# Fitting a nanobody to a Methylobacterium phage tail protein

A tyrosine projecting from a helix was the landmark of this site, a mostly helical surface of mixed nonpolar and charged residues. The target was a phage tail protein, or possibly one domain of it, from an unclassified Methylobacterium, and the binder was a 112-residue nanobody. Every structure and binding outcome described here was computed, not measured.

Target sequence: MLNLSPAPTEPTWIDLMEGVRLQIRPRSIVHILVSREAAGKAYIEERDAGLLDEASDLRATTAMVIRYARAVIADWSGIGDTNGDPAPVTPENVDALMARWDAYERFDQLVFTPALNANAGQSVDAAA

Starting nanobody: EVQLVESGGGLVQAGGSLRLSCVASGIDIENNITAWYRQPPGNERDWVATIFGTKIAYADSVKGRFTVSRDNAKNTLYLQMNSLEPEDTATYYCWDIFNRIWGQGTLVTVSS

Predicted structure:
């Protein structure tokens, strides 16, 4: 028997790191699909250019996480531009956020990996 | 549930051949990026080969000796290993990039 769970209907705020919060759109199959497309595209582009090497799988995975961030980040706080003014959520600014190792790792742990586990049919047990 | 299960490892003499299998469930291997990695004893996992659609890439250390193939009806990825050398000794893993899922691994031991 397939047990259906209600999908989230509202964006939620998460604490990415000290002083930085992200508003995350409700999970959608489209978000996962566009992320997988980005991974496939990154891999194909490297292959067609003759550039495949031992890190190509990691670059494809990274492209997948970053594309998911572009798709699901609706708003944020605690992020400024080079002048210190509030930075708008744009693809370029999401890329800049995700270029930081600490932001990338936290986003992957808090947002992307749970979305993958739910989509893959694996349950993530609550911490006891 | 997405699972990858490797099999076909064993002990083989240098110069010999082995064929490894990776059986997937919960995904269609045809529509995913799937890879073989290996972990020599006491070392890091090393990339061996990746397949996406009809396109395959190999690590330089295995080109010409190893061949990846896929049987879509059986949802199975294969690694044909020829001209094996002792440095090919490792636990071999199947990896699915889209779901970031590893198999349990199958041990290959190449003796001189």
């Amino acid at each position: 028997m397939l047990n259906l769970s209600p999908a989230p209907t509202e964006p939620t705020w998460i604490d990415l790191m000290e002083g930085v919060r992200l508003q995350i759109r409700p999970r959608s199959i489209v978000h996962i699909l566009v992320s997988r497309e980005a991974a496939g595209k990154a891999y194909i582009e490297e292959r067609d250019a003759g550039l495949l090497d031992e890190a190509s799988d990691l670059r494809a995975t990274t492209a997948m996480v970053i594309r998911y961030a572009r798709a699901v980040i609706a708003d944020w706080s605690g992020i400024g531009d080079t002048n210190g003014d509030p930075a708008p959520v744009t693809p370029e600014n999401v890329d800049a956020l995700m270029a930081r190792w600490d932001a990338y790792e936290r986003f992957d742990q808090l947002v992307f990996t749970p979305a993958l586990n739910a989509n893959a049919g694996q349950s993530v047990d609550a911490a006891a | 549930e997405v699972q990858l299960v490797e099999s076909g490892g064993g002990l083989v003499q240098a110069g010999g051949s082995l064929r490894l299998s990776c059986v997937a469930s919960g995904i269609d291997i045809e529509n995913n990026i799937t890879a073989w990695y290996r972990q020599p004893p006491g070392n890091e996992r090393d990339w061996v080969a990746t397949i996406f659609g009809t396109k395959i890439a190999y690590a330089d250390s295995v080109k010409g000796r190893f061949t990846v193939s896929r049987d879509n009806a059986k949802n199975t990825l294969y690694l044909q290993m020829n001209s094996l050398e002792p440095e090919d000794t490792a636990t071999y893993y199947c990896w699915d990039i889209f779901n970031r899922i590893w198999g349990q691994g199958t041990l290959v031991t190449v003796s001189s």

Residues were numbered sequentially along each chain, without an antibody numbering scheme. In the starting model, the binder's CDR2 loop lay against target Y43, while binder Y37 and T50 hydrogen-bonded to target D57. In CDR3, binder R100 formed a salt bridge with target D108. At each step, a script mutated the current lead, the best design so far, and the variant was compared with it.

## Step 1: I33→Y, T54→D, I97→L

Binder I33 in CDR1 only grazed target A39, G40 and Y43. T54 in CDR2 had no lasting contact, and I97 in CDR3 rested on target D57.

The modelled interface improved greatly, and all three mutations were carried forward. Binder Y33 packed against target Y43, D57 and A60 and hydrogen-bonded to D57. Binder L97 lay on target A60, T61 and M64, while binder D54 remained unengaged. Better coverage of the target by the tyrosine and leucine probably explained the gain, although their contributions were not separated.

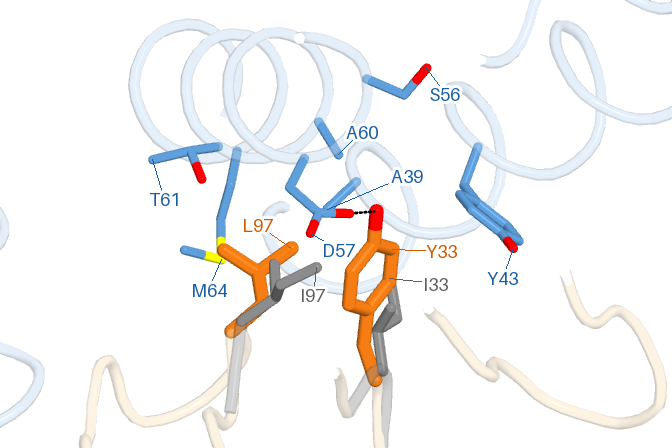
I33→Y and I97→L near target Y43, D57, A60 and M64, with old side chains gray, new ones orange and target residues blue. In every panel, a dashed line is a polar contact in that particular model; some don't hold up in repeat predictions, and the text doesn't count them.

## Step 2: I56→T

Binder I56 in CDR2 made a backbone hydrogen bond to target R47. Its replacement ranked worse and was discarded.

Threonine barely reached target Y43 and R47, and the backbone bond disappeared, as did one between binder T50 and target Y43. The side chain may have influenced how the neighbouring backbone sat.

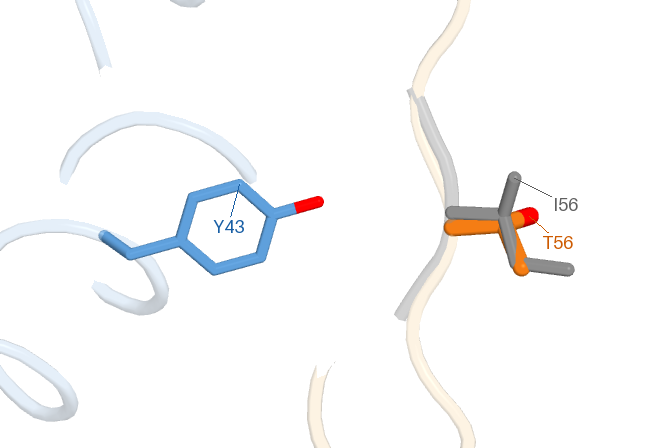
I56→T beside target Y43.

## Step 3: Y33→M, L97→P, F98→Y

Binder Y33 bridged target Y43 and D57, and binder L97 covered target A60, T61 and M64. F98 in CDR3 packed on target R36 and made a backbone hydrogen bond to it.

The combination was predicted to be severely damaging, so the lead stood. No reliable binding arrangement emerged. Methionine lacks tyrosine's hydroxyl and proline restricts the backbone, but no single mutation could be blamed.

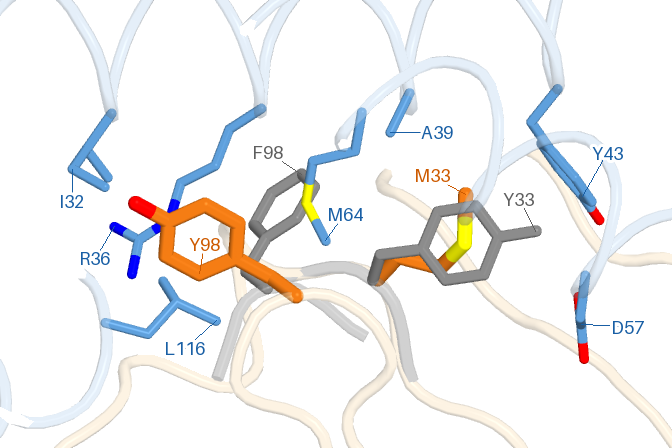
Y33→M and F98→Y, overlaid on the earlier design's pose, near target R36, Y43 and D57.

## Step 4: A57→G

Binder A57 in CDR2 touched target L52 and made a backbone hydrogen bond to target Y43. The variant ranked better and became the current lead.

Glycine kept the hydrogen bond and gave up the leucine contact. With nothing added, the contacts did not explain the gain, though glycine's backbone freedom may have let the segment settle more comfortably.

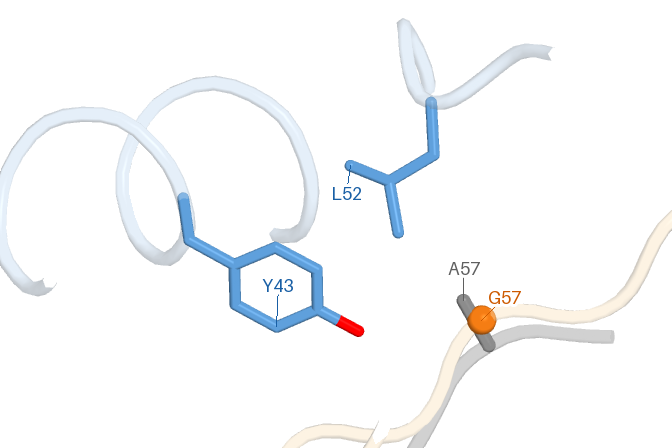
A57→G with target Y43 and L52.

## Step 5: F98→D

Binder F98 lay against target R36, also holding it through a backbone hydrogen bond. Aspartate here was expected to hurt badly and was not kept.

The variant could not be placed on the target with confidence. Although a carboxylate can pair with arginine, the broad nonpolar face of phenylalanine apparently suited this position better.

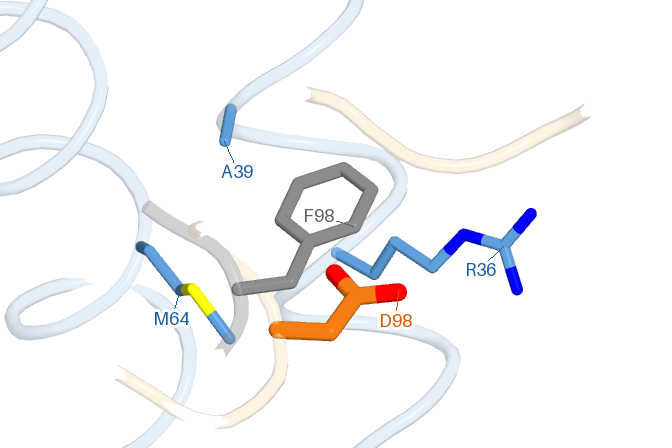
F98→D near target R36, A39 and M64.

## Step 6: Y33→S, F52→V, G57→A

Binder Y33 spanned target Y43, D57 and A60, while F52 in CDR2 covered target G40, Y43 and I44. Binder G57 bonded through its backbone to target Y43.

The variant ranked far worse and was rejected. Its position on the target was uncertain. Removing two aromatic rings around target Y43 was a plausible cause, confounded by the return to alanine.

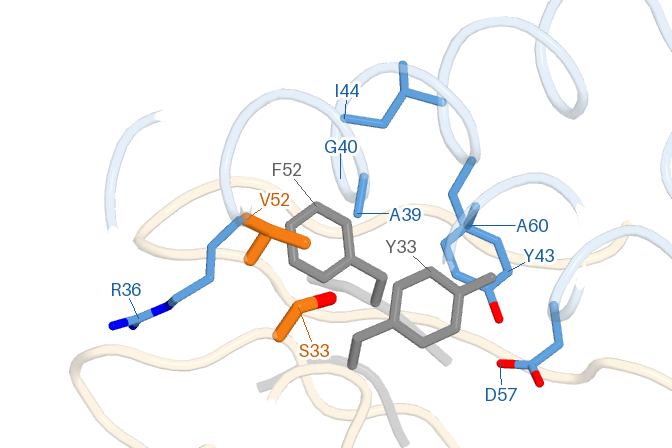
Y33→S and F52→V near target G40, Y43, I44 and D57.

## Step 7: Y33→H

Binder Y33 combined packing on target Y43, D57 and A60 with a hydrogen bond to D57. With histidine, the modelled interface deteriorated sharply, and tyrosine stayed.

Histidine still touched target Y43 and hydrogen-bonded to D57, but lost the packing on D57 and A60. Binder T50 and K55 also lost their backbone bonds to target Y43. The hydrogen bond was evidently insufficient when supplied by a smaller, more polar ring.

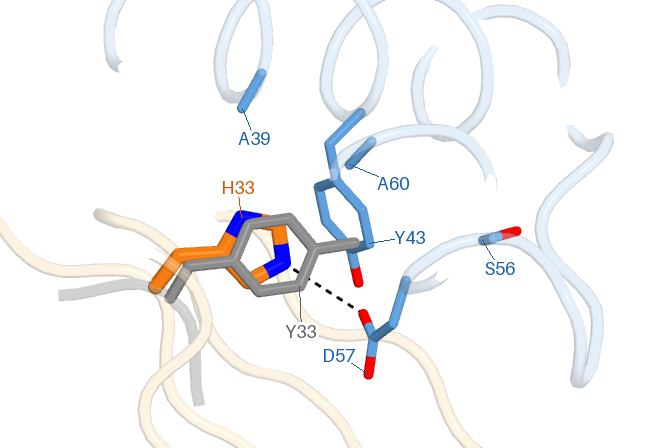
Y33→H among target Y43, D57 and A60.

## Step 8: T50→H

Binder T50 in CDR2 packed on target Y43 and D57, bonding to the former through the backbone and also hydrogen-bonding to the latter. The mutation was predicted to be highly damaging and was dropped.

No dependable complex was obtained. An imidazole ring was probably too bulky for a space that threonine's short side chain fitted.

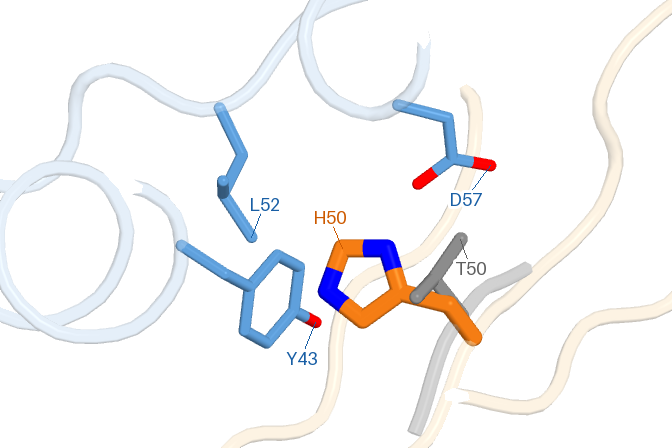
T50→H, overlaid on the earlier design's pose, with target Y43, L52 and D57.

## Step 9: I51→M, L97→R, F98→W

Binder I51 in CDR2 only brushed target Y43. In CDR3, L97 lay on target A60, T61 and M64, and binder F98 met target R36.

This set ranked far below the current lead, which was retained. The binding geometry was unresolved. Arginine brought charge to a largely nonpolar patch and tryptophan added bulk, but neither effect was isolated.

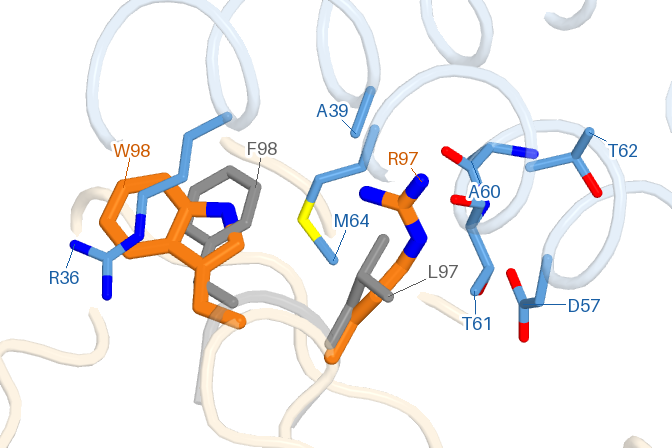
L97→R and F98→W, overlaid on the earlier design's pose, near target R36, A60, T61 and M64.

## Step 10: D28→L, Y33→I, N99→T

Binder D28 in CDR1 had no steady partner, Y33 linked target Y43 and D57, and N99 in CDR3 hydrogen-bonded to target R36. Together, the mutations were expected to hurt greatly, and none was adopted.

Binder L28 stayed unengaged, I33 packed only on target Y43, and binder T99 merely skimmed target R36 and L116. Binder K55 and G57 lost their backbone bonds to target Y43. The loss of hydrogen bonding at several positions probably contributed.

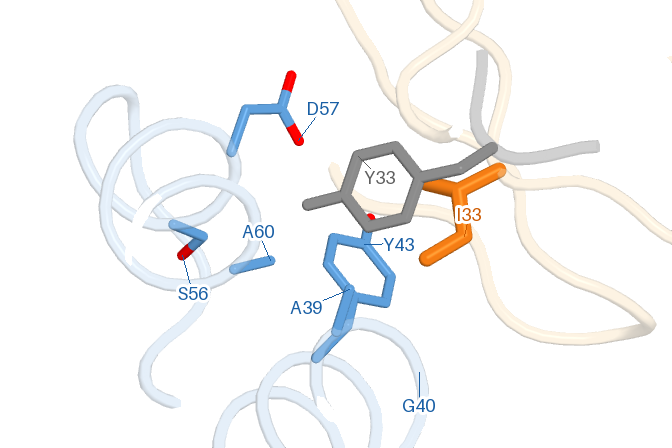
Y33→I near target Y43, D57 and A60.

## Step 11: I56→L

Binder I56 engaged target R47 through a backbone hydrogen bond. Exchanging it for its isomer made the modelled interface deteriorate markedly, so the lead was unchanged.

Leucine preserved that bond, but binder T50 lost its backbone bond to target Y43 and its packing on target D57. Isoleucine and threonine branch next to the backbone, whereas leucine does not, which might explain the larger penalty than in step 2.

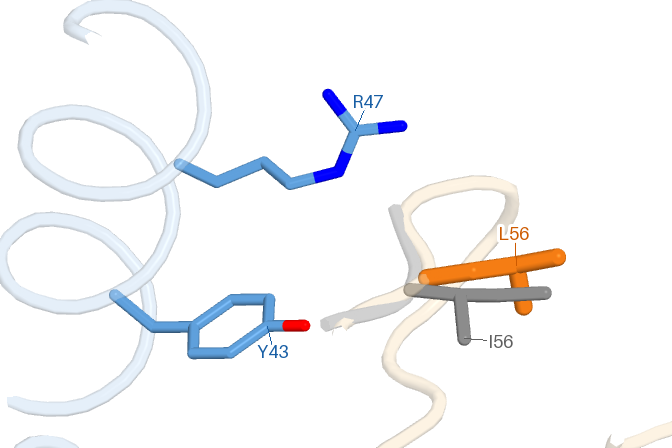
I56→L with target Y43 and R47.

## Step 12: F52→V

The ring of binder F52 covered target G40, Y43 and I44. Valine ranked worse and was set aside.

It kept contact with target Y43 and I44 but not G40, and binder K55 lost its backbone bond to target Y43. Glycine leaves an open patch on a helix, which a ring could presumably cover better than a short side chain.

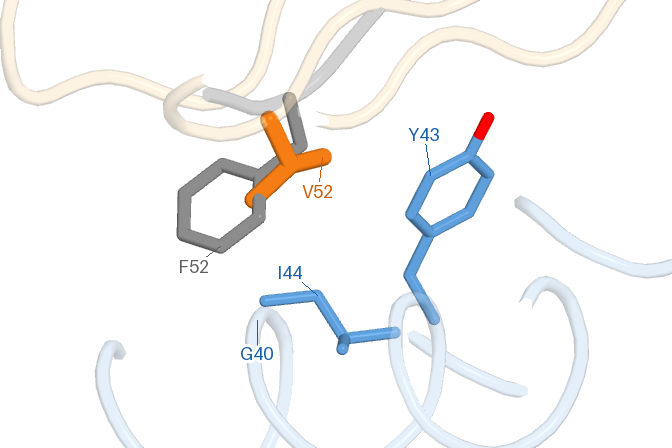
F52→V against target G40, Y43 and I44.

## Step 13: Y33→R

Binder Y33 hydrogen-bonded to target D57 while packing against it, Y43 and A60. Arginine was predicted to be very damaging and was not retained.

The model offered no trustworthy placement. A salt bridge to target D57 was chemically possible, but a flexible, charged chain seemed a poor substitute for the ring.

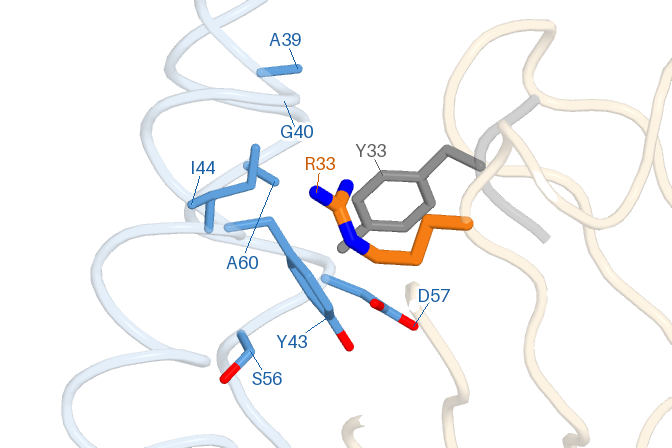
Y33→R near target Y43, D57 and A60.

## Step 14: W95→Y

Binder W95, at the base of CDR3, packed on target D57. The mutation was predicted to be tolerated, ranking about level with the current lead, which stayed in place.

Tyrosine made no persistent target contact. Binder L97 shifted from target A60 and T61 toward D57, perhaps compensating. The tryptophan contact therefore appeared dispensable.

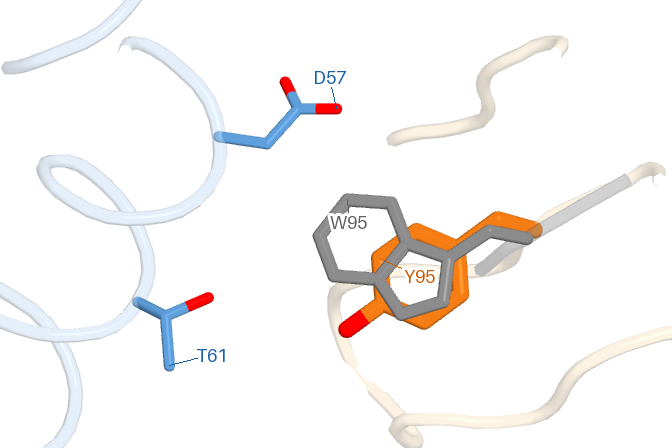
W95→Y near target D57 and T61.

## Step 15: Y33→L

Binder Y33 reached from target Y43 to A60 and D57, hydrogen-bonding to the aspartate. Leucine was expected to hurt and was rejected.

It packed only on target Y43, with no bond to D57. Yet the penalty was smaller than for histidine or arginine, suggesting that nonpolar character mattered here alongside hydrogen bonding.

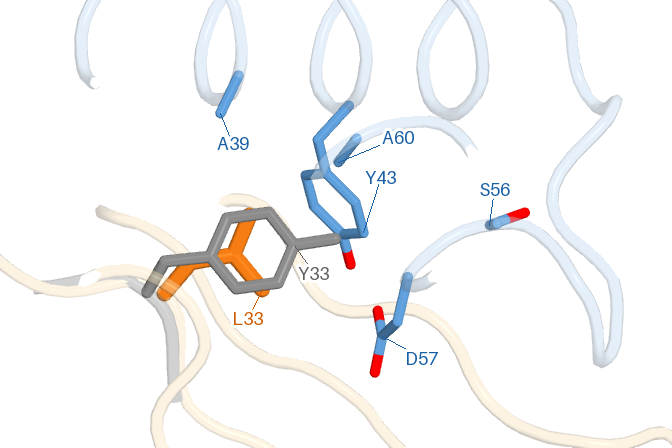
Y33→L among target Y43, D57 and A60.

## Step 16: F52→Y

Binder F52 rested across target G40, Y43 and I44. Adding a hydroxyl was predicted to be advantageous, and this variant became the current lead.

Tyrosine covered the same residues without a new hydrogen bond, so the contacts left the improvement unexplained. Together with step 12, the result suggested a preference for an aromatic ring.

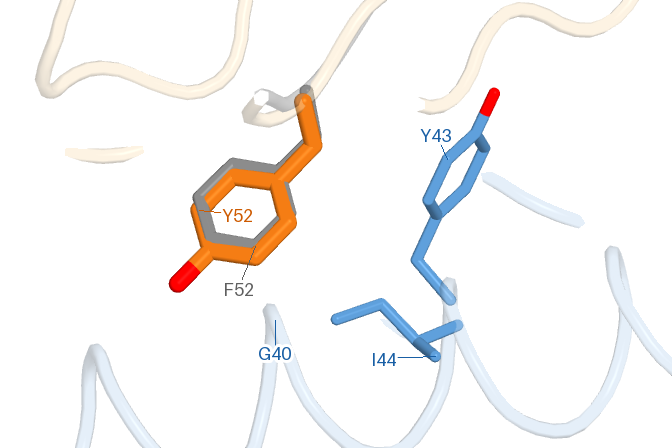
F52→Y against target G40, Y43 and I44.

## Step 17: D28→L, N32→S, I56→T

Binder D28 and N32 in CDR1 had no stable target contacts, while binder I56 made its backbone bond to target R47. The variant ranked about the same, and the current lead was kept.

Binder L28 and S32 remained unengaged, and T56 retained the bond, unlike in step 2. Threonine's cost thus seemed to depend on context, with either the accompanying mutations or the newer lead possibly responsible.

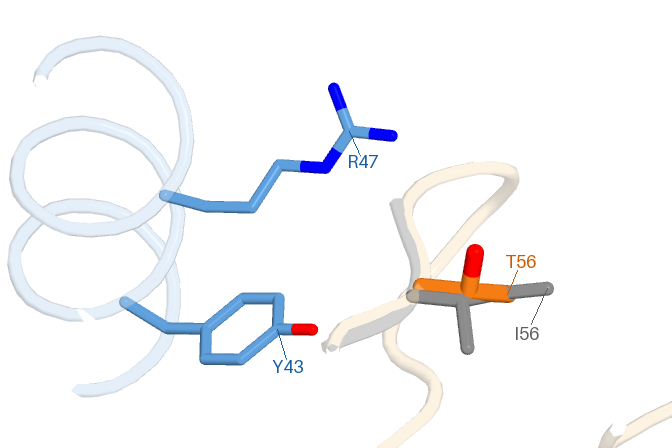
I56→T with target Y43 and R47.

## Step 18: A35→V

Binder A35, at the end of CDR1, scarcely touched target D57. Valine left the modelled interface about as good as before and was not carried forward.

It packed on target D57, but binder Y37 lost its hydrogen bond there and binder K55 lost a salt bridge to target D48. Gains and losses apparently cancelled.

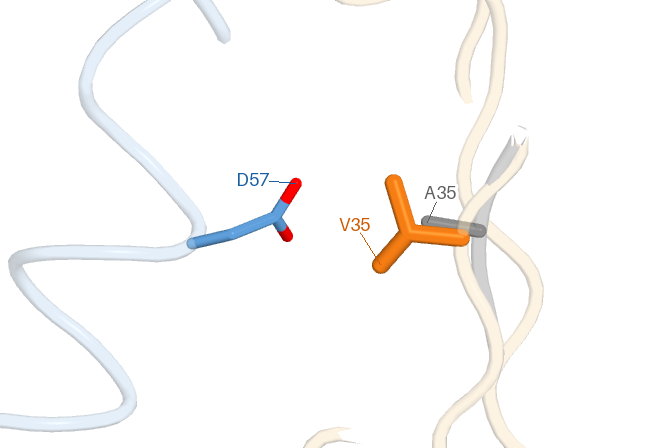
A35→V beside target D57.

## Step 19: Y33→F, A35→S, T50→I

Binder Y33 and T50 each packed on target Y43 and hydrogen-bonded to target D57, which binder A35 only grazed. The modelled interface deteriorated severely, and the variant was discarded.

Binder F33 packed on target G40, Y43 and A60, binder I50 touched only target Y43, and binder S35 hardly reached target D57. A new bond from binder W95 to that aspartate probably could not replace those of the two lost hydroxyls, though the mutations were not tested separately.

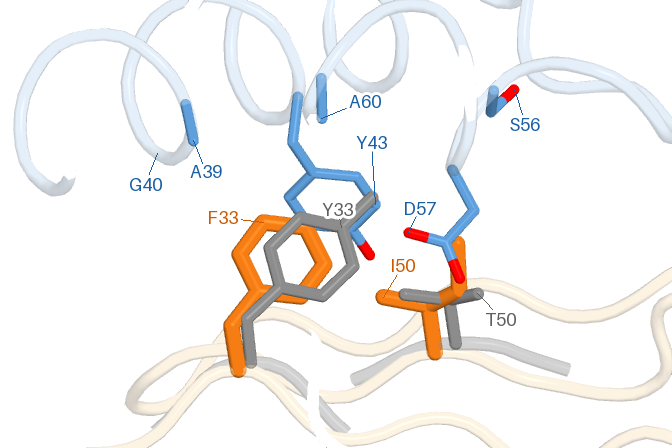
Y33→F and T50→I around target Y43, D57 and A60.

## What the predictions favored

The best design came from step 16. It carried I33→Y, F52→Y, T54→D, A57→G and I97→L, ranked far better than the start, and had a confidently predicted interface.

Final nanobody: EVQLVESGGGLVQAGGSLRLSCVASGIDIENNYTAWYRQPPGNERDWVATIYGDKIGYADSVKGRFTVSRDNAKNTLYLQMNSLEPEDTATYYCWDLFNRIWGQGTLVTVSS

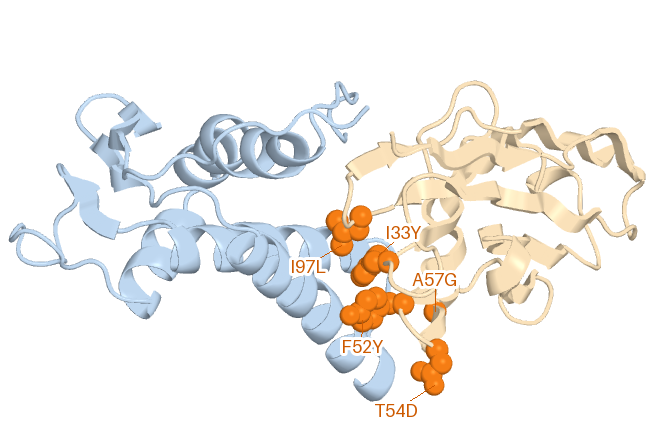
The final complex, with the target pale blue, the binder pale orange and side chains differing from the start as orange spheres.

The predictions favored an interface centred on target Y43 and D57. Tyrosine at binder position 33 served both, with its ring and hydroxyl, and binder T50 and Y37 added hydrogen bonds to the aspartate. An aromatic residue at binder position 52, preferably tyrosine, suited target G40, Y43 and I44. Along the adjoining backbone, isoleucine was the safest choice at binder position 56, and glycine was preferred at 57.

In CDR3, the favored design placed L97 on target A60, T61 and M64, and binder F98 on target R36. Binder R100 paired with target D108 throughout the comparison of start and finish, but was never varied. Binder positions 35 and 95 allowed modest changes.

The predictions argued against replacing binder Y33, putting a bulky ring at binder position 50, shrinking position 52 or placing leucine at 56. They also discouraged relying on opposite charges alone: arginine at binder position 33 and aspartate at 98 both ranked far worse than the aromatic residues they replaced.